Client: The target is an XRE family transcriptional regulator from Eubacteriales: MSLEKNIARFIKNRGIQLTVISRATGIPYMALYDTFFNEKKERQIRGKELIAVSDFLGINPKEFTDNSDGEGTREK

The starting binder is this nanobody: EVQLVESGGGLVQPGGSLRLSCAASGFTLRYYGISWVRQAPGKGLEWVSYIAGRRGYTNYADSVKGRFTISRDNSKNTLYLQMNSLRAEDTASYYCARDSVALNGYDVWGQGTLVTVSS

Predicted structure:
Amino acid sequence: MSLEKNIARFIKNRGIQLTVISRATGIPYMALYDTFFNEKKERQIRGKELIAVSDFLGINPKEFTDNSDGEGTREK
Amino acid sequence: EVQLVESGGGLVQPGGSLRLSCAASGFTLRYYGISWVRQAPGKGLEWVSYIAGRRGYTNYADSVKGRFTISRDNSKNTLYLQMNSLRAEDTASYYCARDSVALNGYDVWGQGTLVTVSS
């Protein structure tokens, strides 16, 4: 399952509204919707957006996106 | 070693209050999303509450909204769940757990602390 789909499931399971994420991160609501919930678009999250969303949610993005530099894919 | 250790459970009358604590070691709480999860006797796991990473956004299951408050003290690396207006249906083992999107669940669990709400 893609990173975007994993984040979408997390958001849904914790009852976190996209309006809250949009307000906290400054990412437009429709960009978040197209990334996480619009199955027709499946917009890819941008690096800056991933950092902001991860910081808000308390996810360390190092665990599954930018930390393949030393060991390949890391899973934690 | 990464650990979460709960405390503060006990026997309380309906309408009473308890505060649960969750001491974290081996990692810095404020960088991670942390949830309280409970398991009533004979039932499955129920998510109770979540506190986000650095900004501390909180959310609650509908069954506890207005009665329970999640908080943390970053200087003590400790998470709290203030439980007010307790009811018999709140009887459960309460766990703190570190959220993980990569694992689609939780990557660190505490041992749990038992809360019994009974006359």

How does it sit?

Consultant: The structures and outcomes here are all computed predictions, not measurements. Numbering is sequential along each chain, not by an antibody scheme. The binder surrounds target R14 with a salt bridge from D99, hydrogen bonds from S35 and Y106, and the rings of W47 and Y50. Binder Y57 and V101 cover largely hydrophobic patches, and binder R54 pairs with target D55. This is the first baseline.

Client: Binder G33, in CDR1, shares a backbone hydrogen bond with target G58. How would you categorise G33→F?

Consultant: Strongly affinity-reducing, by prediction. The variant cannot be placed reliably on the target. Where two backbones approach so closely, a phenyl ring probably has no room.

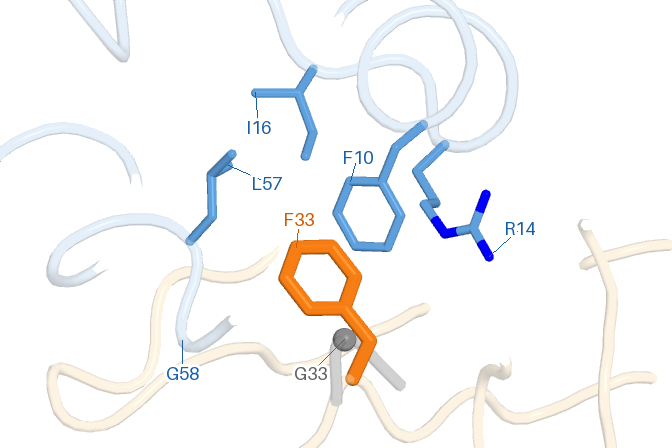
G33→F near target F10, L57 and G58, with the old side chain gray, the new one orange and target residues blue. Each close-up shows one of several predicted models, with close polar atoms joined by dashes; the text counts only contacts that most of the models share.

Client: Binder Y57, in CDR2, rests against target I16, V20 and F56. Does Y57→F damage binding?

Consultant: It doesn't; predicted binding is stable, and the baseline keeps tyrosine. Phenylalanine covers the same residues, with some contact changes elsewhere, which suggests the ring matters more than the hydroxyl.

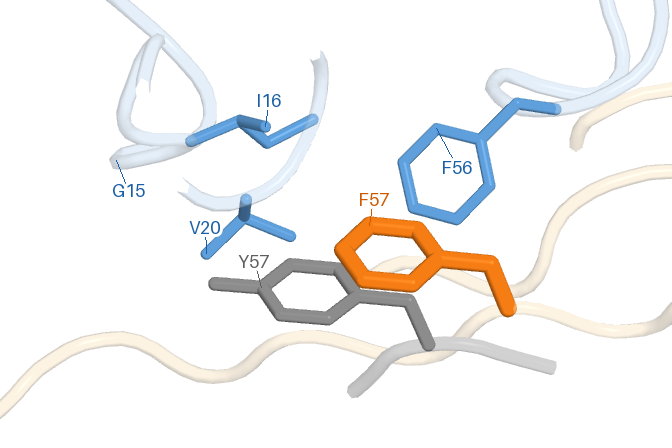
Y57→F beside target I16, V20 and F56.

Client: Binder G53, in CDR2, grazes target D55 through G58, while CDR3's N104 and Y106 hydrogen-bond to target R9 and R14 respectively. Does G53→F + N104→E + Y106→G enhance binding?

Consultant: No, it greatly reduces predicted binding. No dependable arrangement emerges. Crowding at binder position 53 or uncovering target R14 could contribute, but this step cannot separate the substitutions.

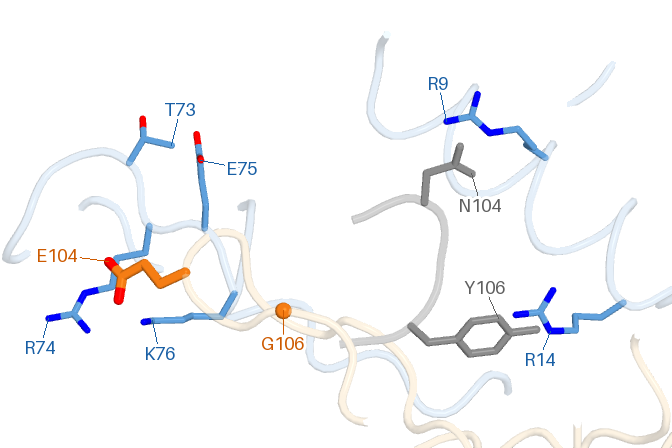
N104→E + Y106→G laid onto the earlier design's pose, near target R9 and R14.

Client: Binder R55, in CDR2, hydrogen-bonds to the backbone of target A24; R30 in CDR1 and A102 in CDR3 make no lasting contact. Any benefit from R30→S + R55→Y + A102→R?

Consultant: No predicted benefit, no harm, so the baseline stands. Binder Y55 meets target F56, binder R102 lies against target E63 with a backbone hydrogen bond, and binder S30 stays free. Gains and losses may cancel.

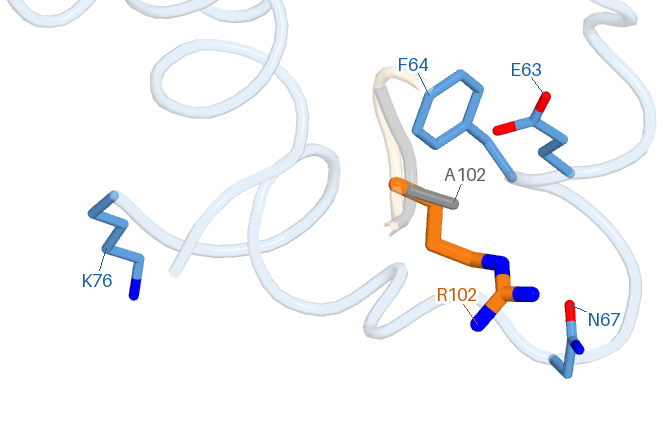
A102→R near target E63, F64 and N67.

Client: Binder S35, in CDR1, hydrogen-bonds to target R14, as binder N104 does to target R9, and binder Y57 covers its hydrophobic patch. If the baseline acquires S35→Y + Y57→F + N104→D, which way would binding move?

Consultant: Far downward, the prediction says, with no trustworthy placement. Y57→F is neutral alone, so suspicion falls on the other two; a tyrosine might overfill the space beside target R14.

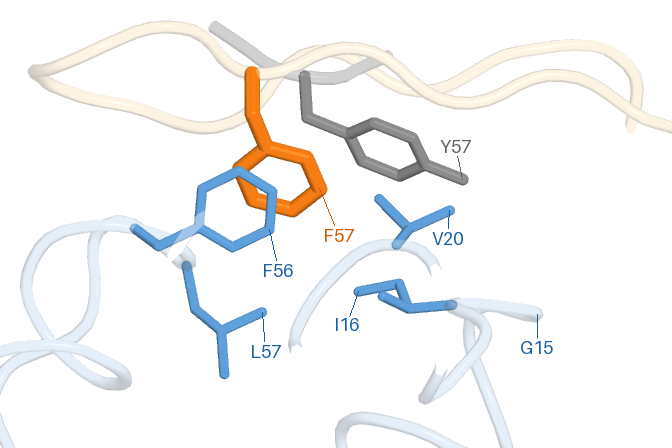
Y57→F with target I16, V20, F56 and L57.

Client: Take R55→Y alone, replacing the arginine that bonds to target A24's backbone. Is it stronger or weaker than the baseline?

Consultant: Stronger, as modelled, and it becomes the baseline. The tyrosine lies against target A24 and F56, a nonpolar surface that plausibly suits a ring better than a charged group. Its earlier companions, R30→S + A102→R, apparently mask this gain.

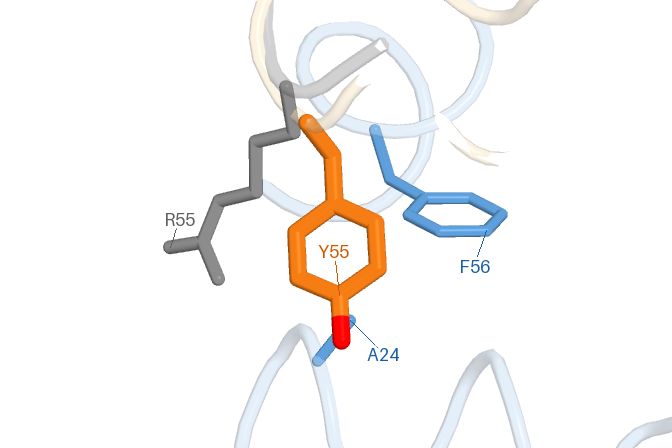
R55→Y beside target A24 and F56.

Client: Binder A102 now touches target E63 and bonds to it through its backbone. Binder G33 and N104 still engage target G58 and R9. How would you categorise G33→A + A102→Y + N104→G?

Consultant: Sharply affinity-reducing in the prediction. The binder's position becomes uncertain, so contacts offer no explanation. Losing glycine 33 is a suspect, though this step does not isolate it.

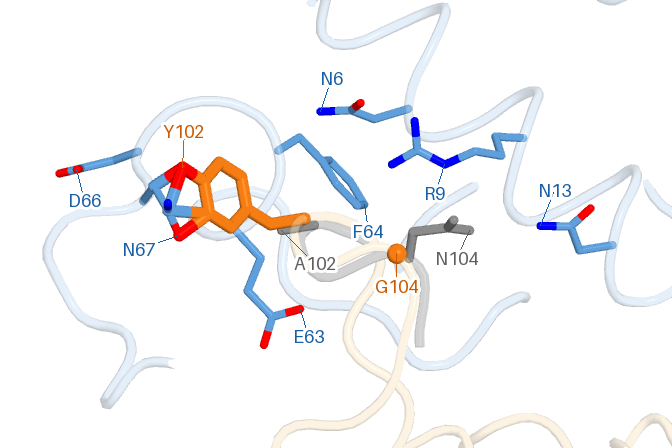
A102→Y + N104→G near target N6, R9 and E63.

Client: Binder Y32, in CDR1, brushes target G58 beside the G33 bond. Binder V101, in CDR3, nestles among target N6, I7, F10, I59 and F64. Does Y32→S + G33→A + V101→F damage binding?

Consultant: It does; predicted binding suffers badly, and no convincing complex forms. Phenylalanine may be too large for the valine's niche, but G33→A is also present.

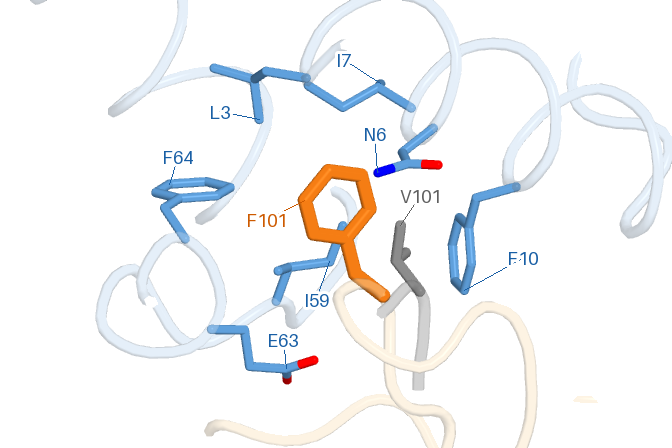
V101→F among target I7, F10, I59 and F64.

Client: Does G33→A + V101→F + A102→Y enhance binding? It alters the residues facing target G58, that niche and target E63.

Consultant: No, computed binding falls steeply, again without a reliable fit. This step and the previous two share G33→A, which suggests a common cause without clearing the other substitutions.

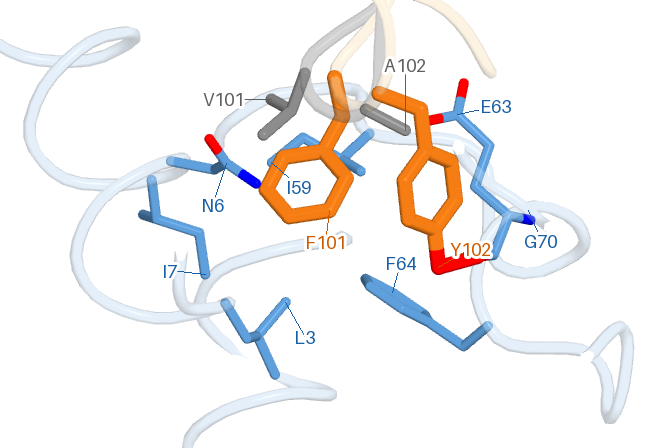
V101→F + A102→Y near target I7, I59, E63 and F64.

Client: Any benefit from A102→Y alone, where the alanine sits against target E63?

Consultant: None. It's a predicted liability. The tyrosine keeps the contacts with target E63 and also reaches target N67 and S68, so the contacts don't explain the decline. Touching more residues need not help.

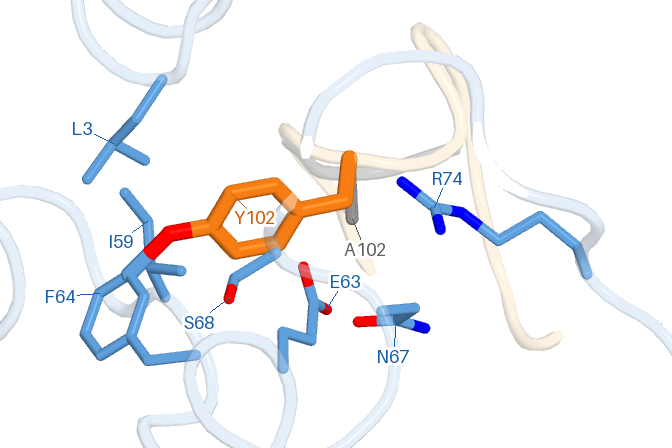
A102→Y near target E63, N67 and S68.

Client: In CDR3, A102 touches target E63, L103 has no settled partner, and N104 bonds to target R9. With A102→Y + L103→R + N104→G, which way would binding move?

Consultant: Upward, by prediction, and all three join the baseline. Binder Y102 now lies against target N6, E63 and F64, R103 skims target E75, and G104 lets go of target R9. Elsewhere, binder Y55 trades its contact with target A24 for a hydrogen bond to target D55, and binder V101 leaves target F10. Target R14 bonds to binder G105's backbone in place of Y106. Glycine's flexibility may let the loop seat the tyrosine differently, though no single substitution can take the credit.

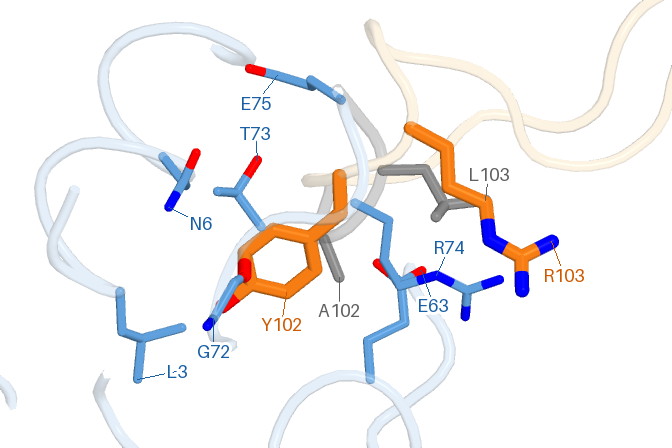
A102→Y + L103→R near target N6, E63 and E75.

Client: In CDR2, R54 forms a salt bridge with target D55, and Y55 contacts target D55 and F56. CDR3's S100 hydrogen-bonds to target E63. Is R54→T + Y55→E + S100→L stronger or weaker than the baseline?

Consultant: Much weaker, as modelled, with no credible docking. Removing a positive charge and adding a negative one beside target D55 probably causes repulsion, and leucine lacks serine's hydroxyl. Their separate costs are unknown.

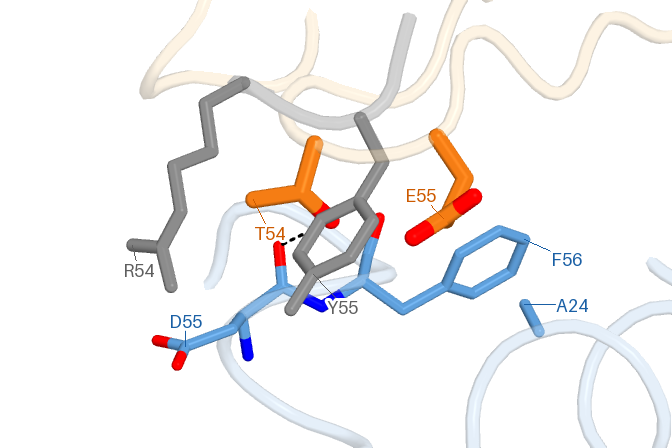
R54→T + Y55→E beside target A24, D55 and F56.

Client: How would you categorise Y102→A, which removes the ring lying against target N6, E63 and F64?

Consultant: Affinity-reducing, by prediction. Alanine only grazes target E63, and binder Y55 loses its hydrogen bond to target D55, although binder V101 regains target F10. The tyrosine therefore seems useful beside binder R103 and G104, despite being harmful beside L103 and N104.

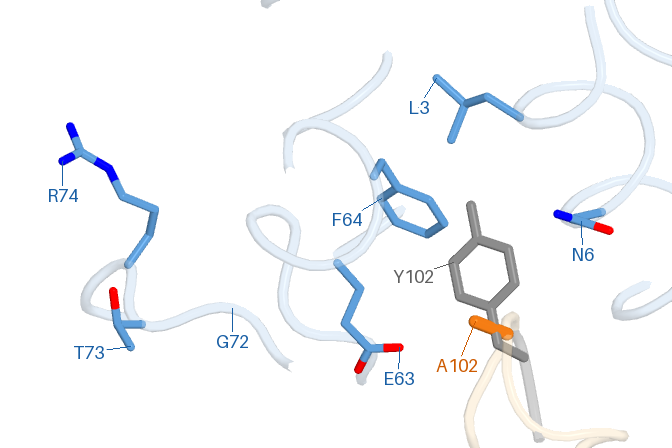
Y102→A near target N6, E63 and F64.

Client: Does G33→A alone, at the backbone bond to target G58, damage binding?

Consultant: It does; predicted binding suffers severely. The bond survives and alanine touches target G58, so no lost contact accounts for it. Even a methyl group may strain this close approach or disfavor a backbone shape that glycine allows. That could suffice to explain the three combinations containing it.

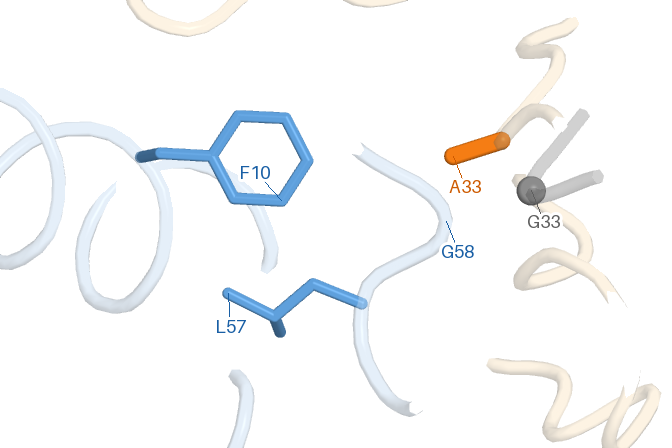
G33→A beside target F10, L57 and G58.

Client: Binder R103 makes only glancing contact with target E75. Does R103→P enhance binding?

Consultant: No, it reduces expected binding drastically, leaving no well-defined complex. With so little contact to lose, the likelier cause is proline's constrained backbone distorting CDR3.

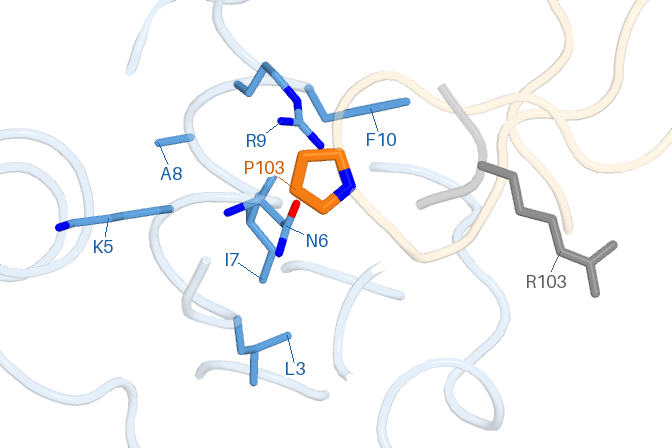
R103→P laid onto the earlier design's pose, near target N6, R9 and F10.

Client: Any benefit from G33→D, again replacing the glycine bonded to target G58?

Consultant: None. It's a major predicted liability, and the binder finds no settled position. Aspartate brings charge as well as bulk, but since alanine and phenylalanine also fare badly, having a side chain at all is probably the problem.

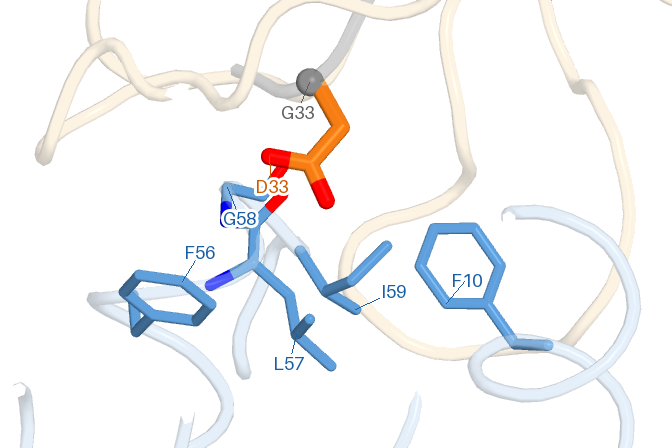
G33→D laid onto the earlier design's pose, near target F10, L57 and G58.

Client: Binder I34, in CDR1, has no persistent contact with the target. If the baseline acquires I34→M, which way would binding move?

Consultant: Upward, the prediction says, and M34 is carried forward. Methionine makes no lasting contact either, so the interface doesn't explain the gain. It might adjust the nanobody's internal packing beneath its neighbours G33 and S35.

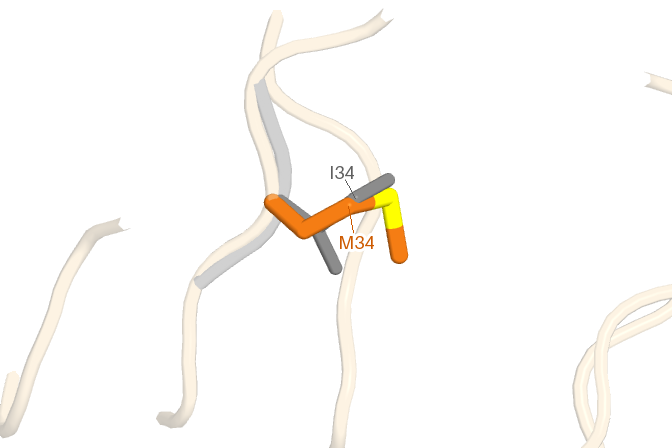
I34→M, with no target residue close enough to be drawn.

Client: Binder R103 now lacks a regular partner on the target. Is R103→E stronger or weaker than the baseline?

Consultant: Weaker, as computed. Glutamate finds no partner either, while binder S35 loses its bond to target R14 and binder Y102 parts from target N6. The charge reversal may act indirectly by shifting the loop.

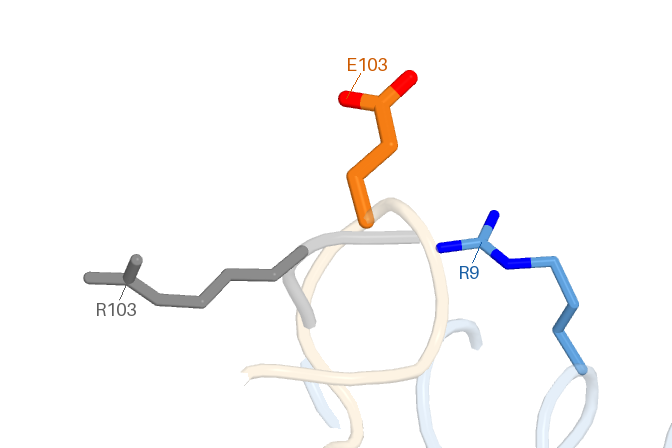
R103→E with target R9.

Client: Binder G53 lightly touches target F56, L57 and G58. How would you categorise G53→S?

Consultant: Affinity-reducing, by prediction, so glycine stays. Serine adds hydrogen bonds to the backbone of target D55 and F56, but binder S35 loses its bond to target R14. Making room for the side chain may nudge the binder out of position.

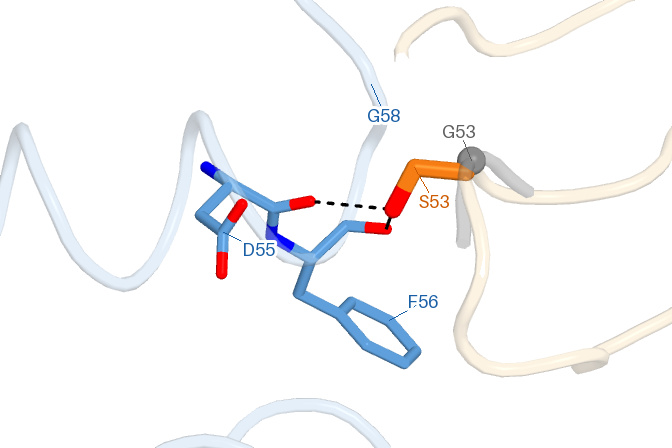
G53→S beside target D55, F56 and G58.

Client: Which design is best overall?

Consultant: The one carrying I34→M + R55→Y + A102→Y + L103→R + N104→G: EVQLVESGGGLVQPGGSLRLSCAASGFTLRYYGMSWVRQAPGKGLEWVSYIAGRYGYTNYADSVKGRFTISRDNSKNTLYLQMNSLRAEDTASYYCARDSVYRGGYDVWGQGTLVTVSS

Its predicted binding is far better than the starting design's, and the modelled interface is moderately confident.

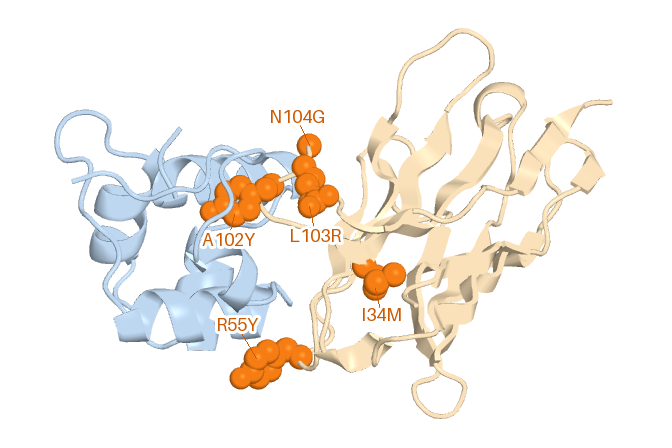
The whole final complex, with the target pale blue, the binder pale orange and side chains that differ from the start as orange spheres.

Client: What does this target want from a binder?

Consultant: The predictions favor enclosing target R14 with an acid at binder position 99, a small hydrogen-bonding residue at 35, and aromatics at 47, 50 and 106, though none of these is varied alone. In CDR2 they favor a positive charge at 54 facing target D55, tyrosine at 55 against target D55 and F56, and either tyrosine or phenylalanine at 57 over target I16, V20 and F56.

In CDR3, the favored design keeps a compact valine at 101 among target I7, I59 and F64, and a serine at 100 bonded to target E63. Tyrosine at binder position 102 helps when R103 and G104 accompany it, and methionine at 34 helps without touching the target.

Above all, the predictions favor keeping glycine at binder position 33, with glycine also preferred at 53. They disfavor proline or glutamate at 103 and, less certainly because the evidence comes from combinations, bulky rings at 35 or 101 and an acid facing target D55.